Engineer: The target is primosomal replication protein N from a Gammaproteobacteria bacterium: MVVNPGNGGQPDNQLVLTGQLLKSAEVRTTPAGIPIARFVIAHQSRRSEAGQVRDVECRMSVVASGQALSAAVRQQPPGTWLKVTGFLSRAGYRAPDLRVALHALKIETVEIPVE

The starting nanobody, numbered sequentially along its chain, is: QVQLQESGGGLVQAGGSLRLSCAASGTRLSWNVVGWYRQAPGKEREFVATINIEGDTNYADSVKGRFTISRDNAKNTVYLQMNSLKPEDTAVYYCAVVKYNNATSPADVAYWGQGTQVTVSS

Analyst: All structures and effects on binding here come from predicted complexes and an assessment of their interfaces, not from measurement.

Engineer: The first design makes S30T in the binder's CDR1 and Y100L in CDR3. What happens?

Analyst: Predicted binding is much weaker, so the starting sequence remains the parent. There, binder Tyr100 rests against target Pro77 and Gly79, while binder Ser30 only grazes target Gln44. The variant cannot be placed reliably. Aromatic rings sit well against proline and exposed backbone, so losing the ring is a plausible cause, though neither swap is tested alone.

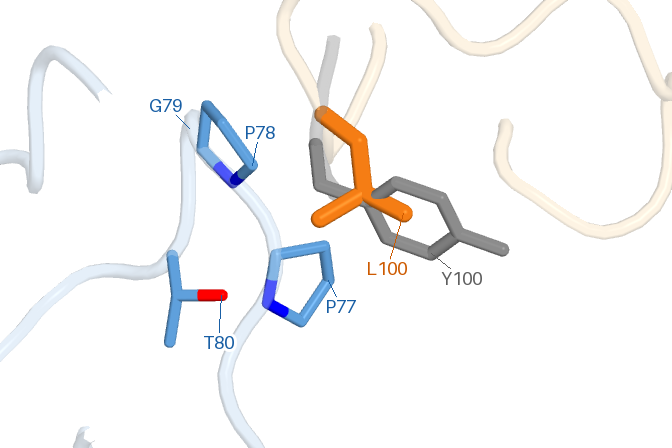
Y100L beside target Pro77, Pro78, Gly79 and Thr80, with the old side chain gray, the new one orange and target residues blue. The close-ups each come from a single predicted structure, whose polar contacts are dashed; some don't hold up in repeat predictions, and the text doesn't count them.

Engineer: What about R28T, E54Q and N101D, one in each CDR?

Analyst: Predicted binding is improved, and this becomes the parent. Binder Arg28 forms a salt bridge with target Asp55 but sits near the target's positive Arg46. The small, neutral Thr28 avoids that repulsion and hydrogen-bonds to target Glu115. Binder position 54 trades a salt bridge with target Arg59 for packing against target Leu22, and Asp101 keeps the backbone hydrogen bond to target Pro78. Binder Trp31 also gains contact with target Asp55. The credit cannot be divided among the swaps.

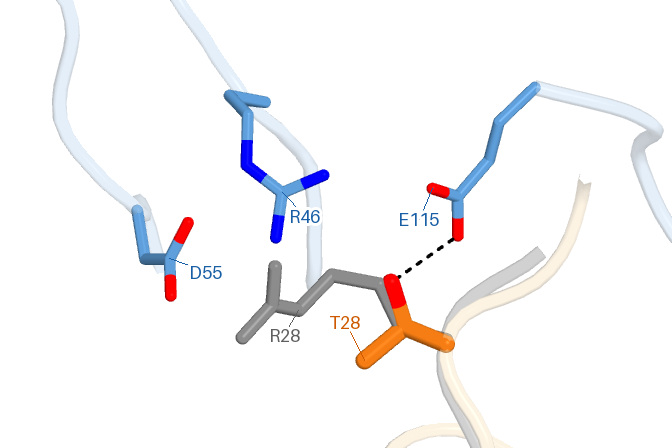
R28T with target Arg46, Asp55 and Glu115.

Engineer: How does V33A in CDR1 do together with Y100W?

Analyst: It greatly reduces predicted binding and leaves no dependable model of the complex. In the parent, binder Val33 lightly touches target Gln20. Tryptophan keeps position 100 aromatic but may be too bulky for target Pro77 and Gly79. Alternatively, alanine may give CDR1 less support.

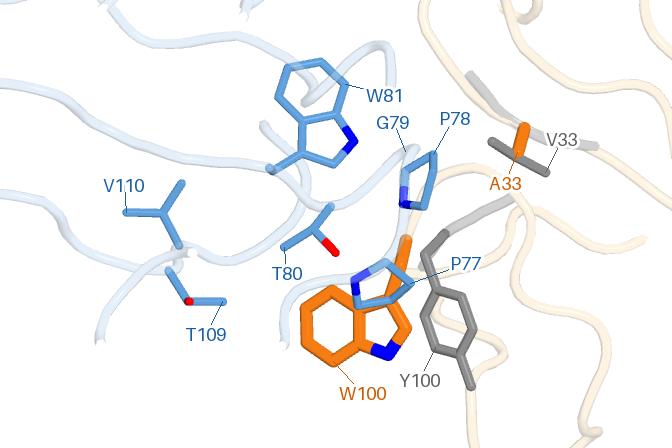
Y100W and V33A overlaid on the parent's pose, with target Pro77 through Trp81, Thr109 and Val110.

Engineer: And G26M alone, in CDR1?

Analyst: Predicted binding is stronger, and Met26 is carried forward. Binder Gly26 offers only a backbone hydrogen bond to target Glu115. Methionine keeps it and lays a flexible, nonpolar side chain against target Val114, which probably explains the gain. Nearby, binder Val97 also picks up packing against target Ile112.

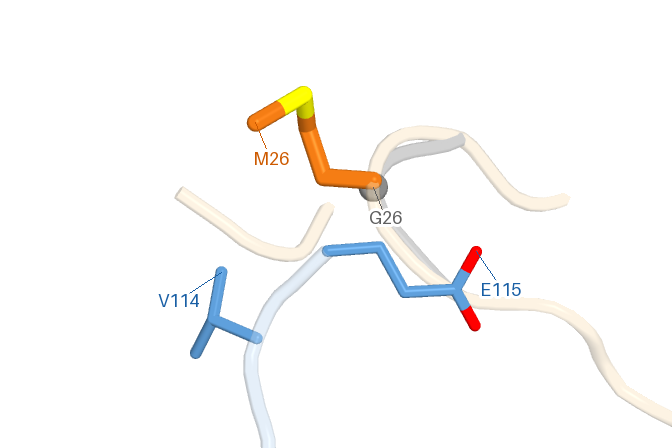
G26M with target Val114 and Glu115.

Engineer: Suppose M26Y and T28S are combined with I53V in CDR2.

Analyst: Then predicted binding is far weaker. In the parent, binder Met26 covers target Val114, binder Thr28 now hydrogen-bonds to target Arg46 as well as Glu115, and binder Ile53 leans on target Gln20. Tyrosine is bulkier and stiffer than methionine, and the other swaps each remove a carbon. Any of these could spoil the fit, but the variant's placement is too uncertain to tell.

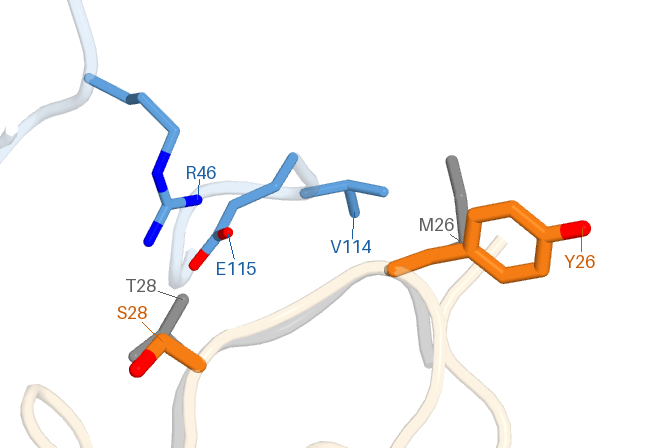
M26Y and T28S overlaid on the parent's pose, with target Arg46, Val114 and Glu115.

Engineer: What does T28S do when paired with A110S in CDR3?

Analyst: The pair sharply reduces predicted binding, and no reliable pose emerges. Serine retains a hydroxyl for target Arg46 and Glu115, but lacks the methyl that may help orient threonine. Binder Ala110 sits against target Ile112, a nonpolar surface where an added hydroxyl could be unwelcome. Either swap could be responsible.

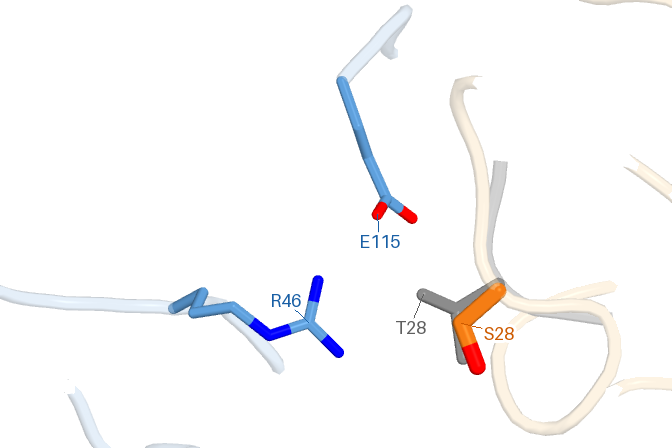
T28S superimposed on the parent's pose, beside target Arg46 and Glu115.

Engineer: The next design has T27H and W31L, both in CDR1.

Analyst: Its predicted binding is much weaker, with no trustworthy placement. Binder Thr27 only skims target Glu115, whereas binder Trp31 spreads across target Gln44, Ser45, Arg46, Asp55 and Glu115. Leucine cannot cover as much as an indole ring, which makes W31L the likelier cause, although histidine may contribute.

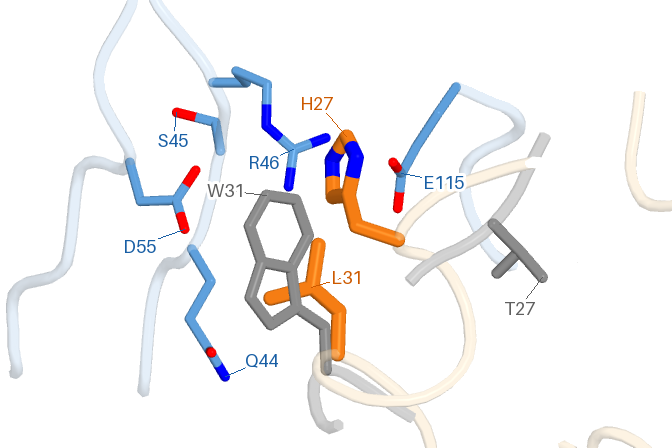
W31L and T27H overlaid on the parent's pose, with target Gln44, Ser45, Arg46, Asp55 and Glu115.

Engineer: How about T27L with K99R in CDR3?

Analyst: Predicted binding improves, and both swaps enter the parent. Binder Lys99 only brushes target Gly79, Thr80, Trp81 and Ile112, but Arg99 forms a salt bridge with target Glu111, perhaps through its longer reach. Binder Leu27 extends threonine's light contact along target Ile112 through Glu115. Target Ile112 loses packing from binder Val97 and a hydrogen bond between its backbone and binder Tyr111. The salt bridge may outweigh those losses, but its effect is not isolated.

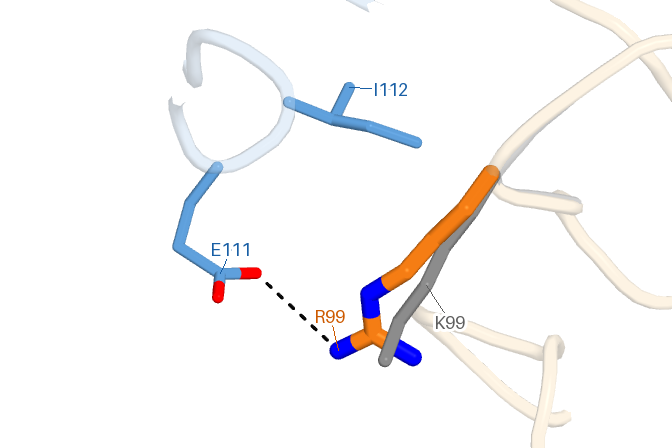
K99R with target Glu111 and Ile112.

Engineer: What comes of L27Y, W31M and D101S?

Analyst: A large reduction in predicted binding, and an unresolved pose. In this parent, binder Trp31 hydrogen-bonds to target Gln44 besides packing broadly, and methionine has neither its flat ring nor its NH donor. The design also enlarges the loosely contacting Leu27 and alters Asp101 beside target Pro78, so several causes are possible.

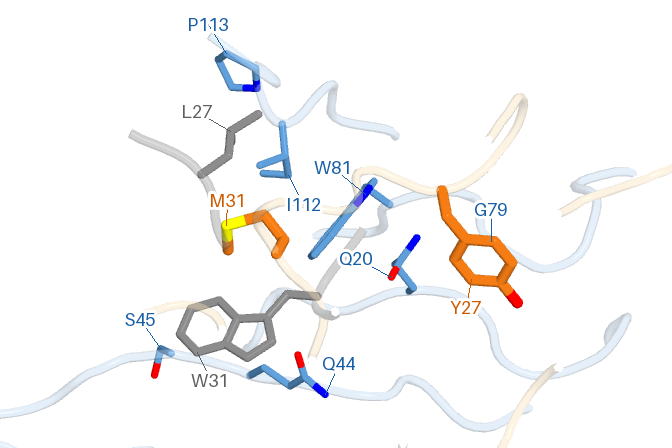
W31M and L27Y with target Gln20, Gln44, Ser45, Gly79, Trp81, Ile112 and Pro113.

Engineer: And L27R, R99K and D101E?

Analyst: Predicted binding is far weaker. Binder Arg27 reaches target Asp55 for a salt bridge but comes close to target Arg46, much as the original Arg28 does. Binder Lys99 loses the bridge to target Glu111, while Glu101 keeps the contacts with target Pro78. Binder Met26 also lets go of target Val114 and Glu115, and Thr28 loses its bond to target Arg46. New contacts from binder Trp31, Val97 and Tyr111 apparently do not compensate.

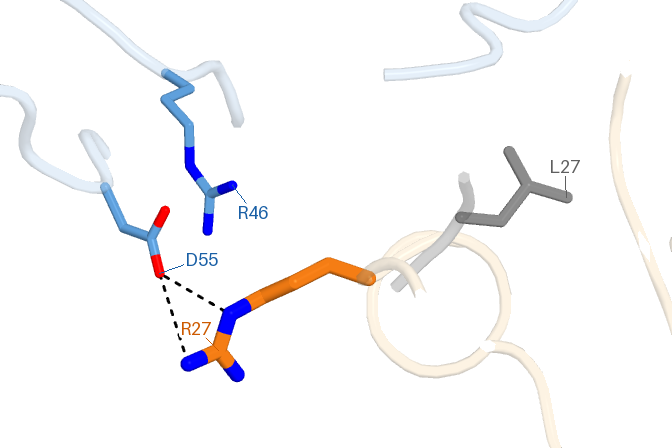
L27R with target Arg46 and Asp55, the parent overlaid on the variant's pose.

Engineer: What if D101N alone restores the starting residue?

Analyst: Predicted binding is greatly reduced, and the complex becomes uncertain. Binder Asp101 packs against target Pro78 and bonds to it through the backbone, but so does asparagine in the starting design. The contacts therefore do not explain this result. The negative charge might help hold CDR3 in shape.

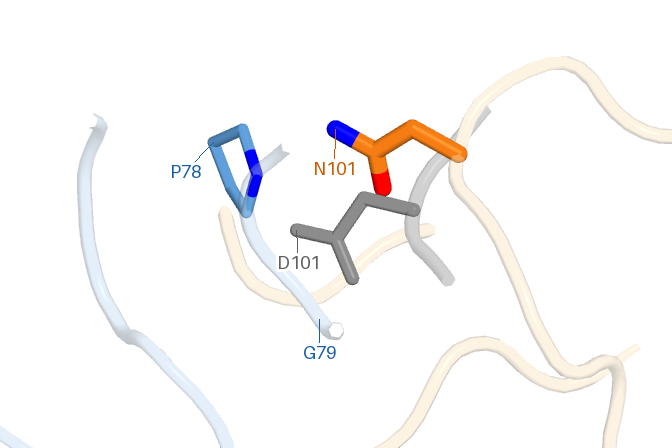
D101N with target Pro78 and Gly79.

Engineer: How does I53T fare in CDR2?

Analyst: It gives much weaker predicted binding, without a credible pose. Binder Ile53 lies against target Gln20, and threonine keeps the branching but is shorter and more polar. Glutamine has methylene groups to pack against, so the inference is that this spot favors nonpolar bulk despite the polar partner.

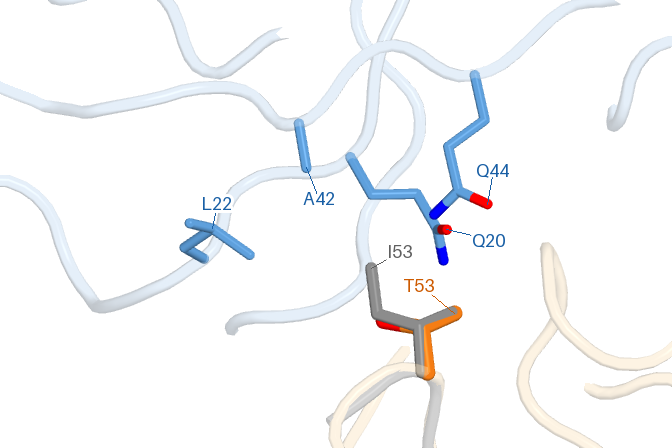
I53T overlaid on the parent's pose, with target Gln20, Leu22, Ala42 and Gln44.

Engineer: And D101S by itself?

Analyst: Predicted binding is again far weaker, with no secure placement. Serine could in principle make the same backbone bond to target Pro78, so aspartate's charge or shape seems to matter. This swap alone could also account for the earlier loss with L27Y and W31M, which limits what that design says about them.

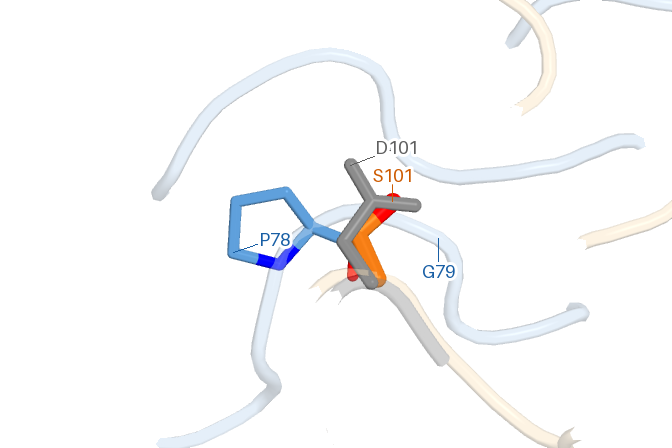
D101S superimposed on the parent's pose, beside target Pro78 and Gly79.

Engineer: What happens with N32F in CDR1 plus D101N?

Analyst: Predicted binding is reduced, so the parent stays. Binder Asn32 hardly reaches target Trp81 and Ile112, whereas Phe32 packs against both, and Asn101 retains the contacts with target Pro78. Binder Trp31 and Tyr111 gain contacts, but Met26 loses target Val114 and Glu115, and Thr28 loses its backbone bond to the latter. The drop is smaller than with D101N alone, so phenylalanine may help in that background.

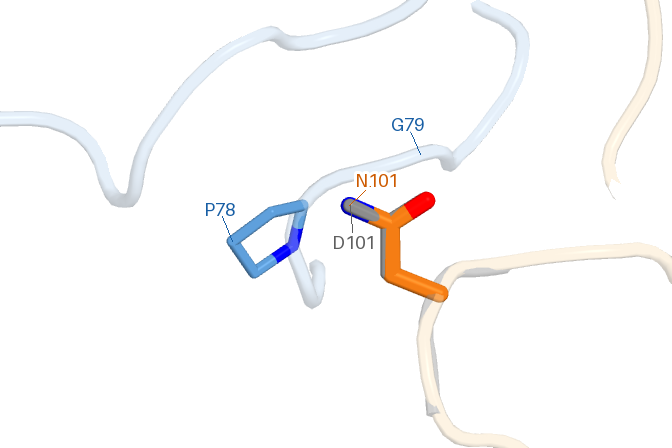
D101N in this design, with target Pro78 and Gly79.

Engineer: Take M26H with W31Q.

Analyst: That weakens predicted binding greatly and leaves the pose undetermined. Histidine is a more polar partner than methionine for target Val114, and glutamine lacks the broad face that tryptophan presents to target Gln44 through Arg46. Both plausibly cost packing, in unknown shares.

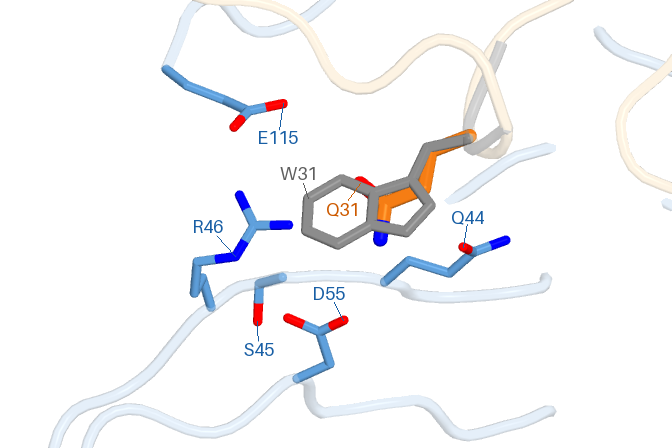
W31Q overlaid on the parent's pose, with target Gln44, Ser45, Arg46, Asp55 and Glu115.

Engineer: What about S30N in CDR1 and V97I in CDR3?

Analyst: Predicted binding is essentially unchanged, and neither swap is kept. Before and after, binder position 30 just grazes target Gln44 and position 97 just grazes target Ile112. These modest changes seem to add or remove little.

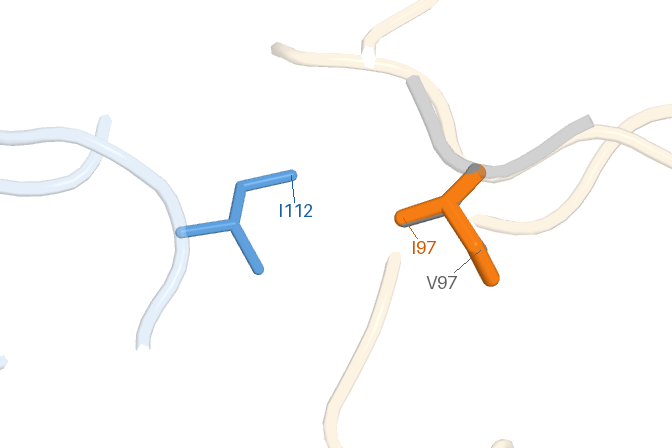
V97I beside target Ile112.

Engineer: And R99F?

Analyst: Predicted binding is much reduced, and the binder cannot be positioned with confidence. Phenylalanine has no charge to pair with target Glu111, and any packing it might offer target Ile112 is evidently no substitute. This single swap supports the inference that the Arg99 salt bridge matters.

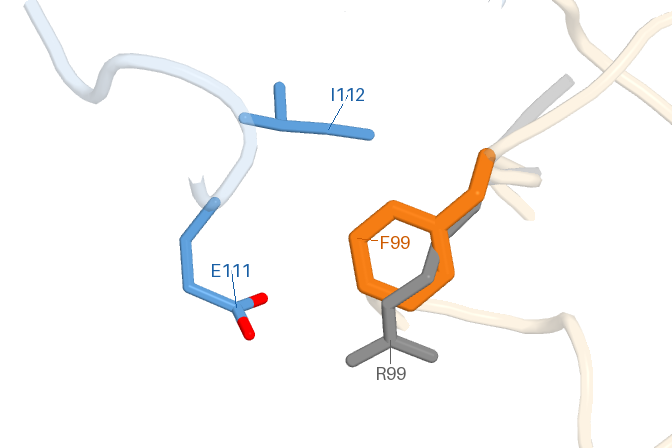
R99F overlaid on the parent's pose, with target Glu111 and Ile112.

Engineer: Which design is best overall?

Analyst: The one carrying G26M, T27L, R28T, E54Q, K99R and N101D. Its predicted binding is far stronger than the starting nanobody's, and its interface is modelled confidently. Its sequence is: QVQLQESGGGLVQAGGSLRLSCAASMLTLSWNVVGWYRQAPGKEREFVATINIQGDTNYADSVKGRFTISRDNAKNTVYLQMNSLKPEDTAVYYCAVVRYDNATSPADVAYWGQGTQVTVSS

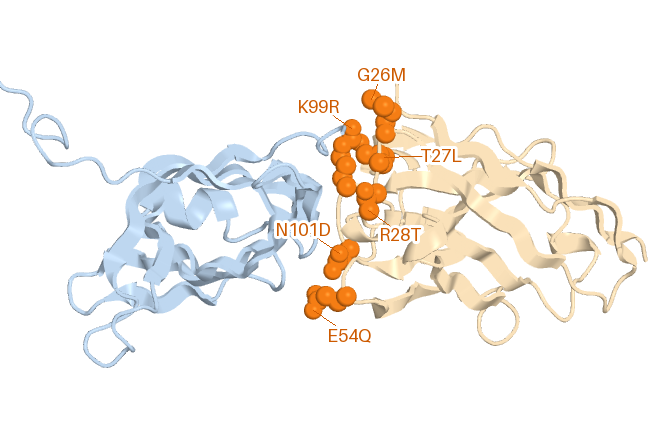
The whole final complex, with the target pale blue, the binder pale orange and side chains that differ from the start as orange spheres.

Engineer: So what does this target want from a binder?

Analyst: Single swaps give the clearest evidence. The predictions favor methionine at binder position 26 against target Val114, nonpolar isoleucine at 53 against target Gln20, arginine at 99 for target Glu111, and aspartate at 101 beside target Pro78, though the contacts leave that preference unexplained.

Less directly, they favor threonine at 28 to hydrogen-bond with target Arg46 and Glu115, tryptophan at 31 across target Gln44 through Arg46, and tyrosine at 100 on target Pro77 and Gly79. Binder Val2, Ala110 and Tyr111 help cover the target's nonpolar Ile112 and Val114, while binder Gln54 meets target Leu22.

They disfavor designs that put arginine at 27 or 28 near target Arg46, replace the aromatics at 31 or 100, or make packing residues more polar. Even conservative swaps can be costly, and designs that gain contacts while pulling CDR1 off target Val114 and Glu115 have weaker predicted binding.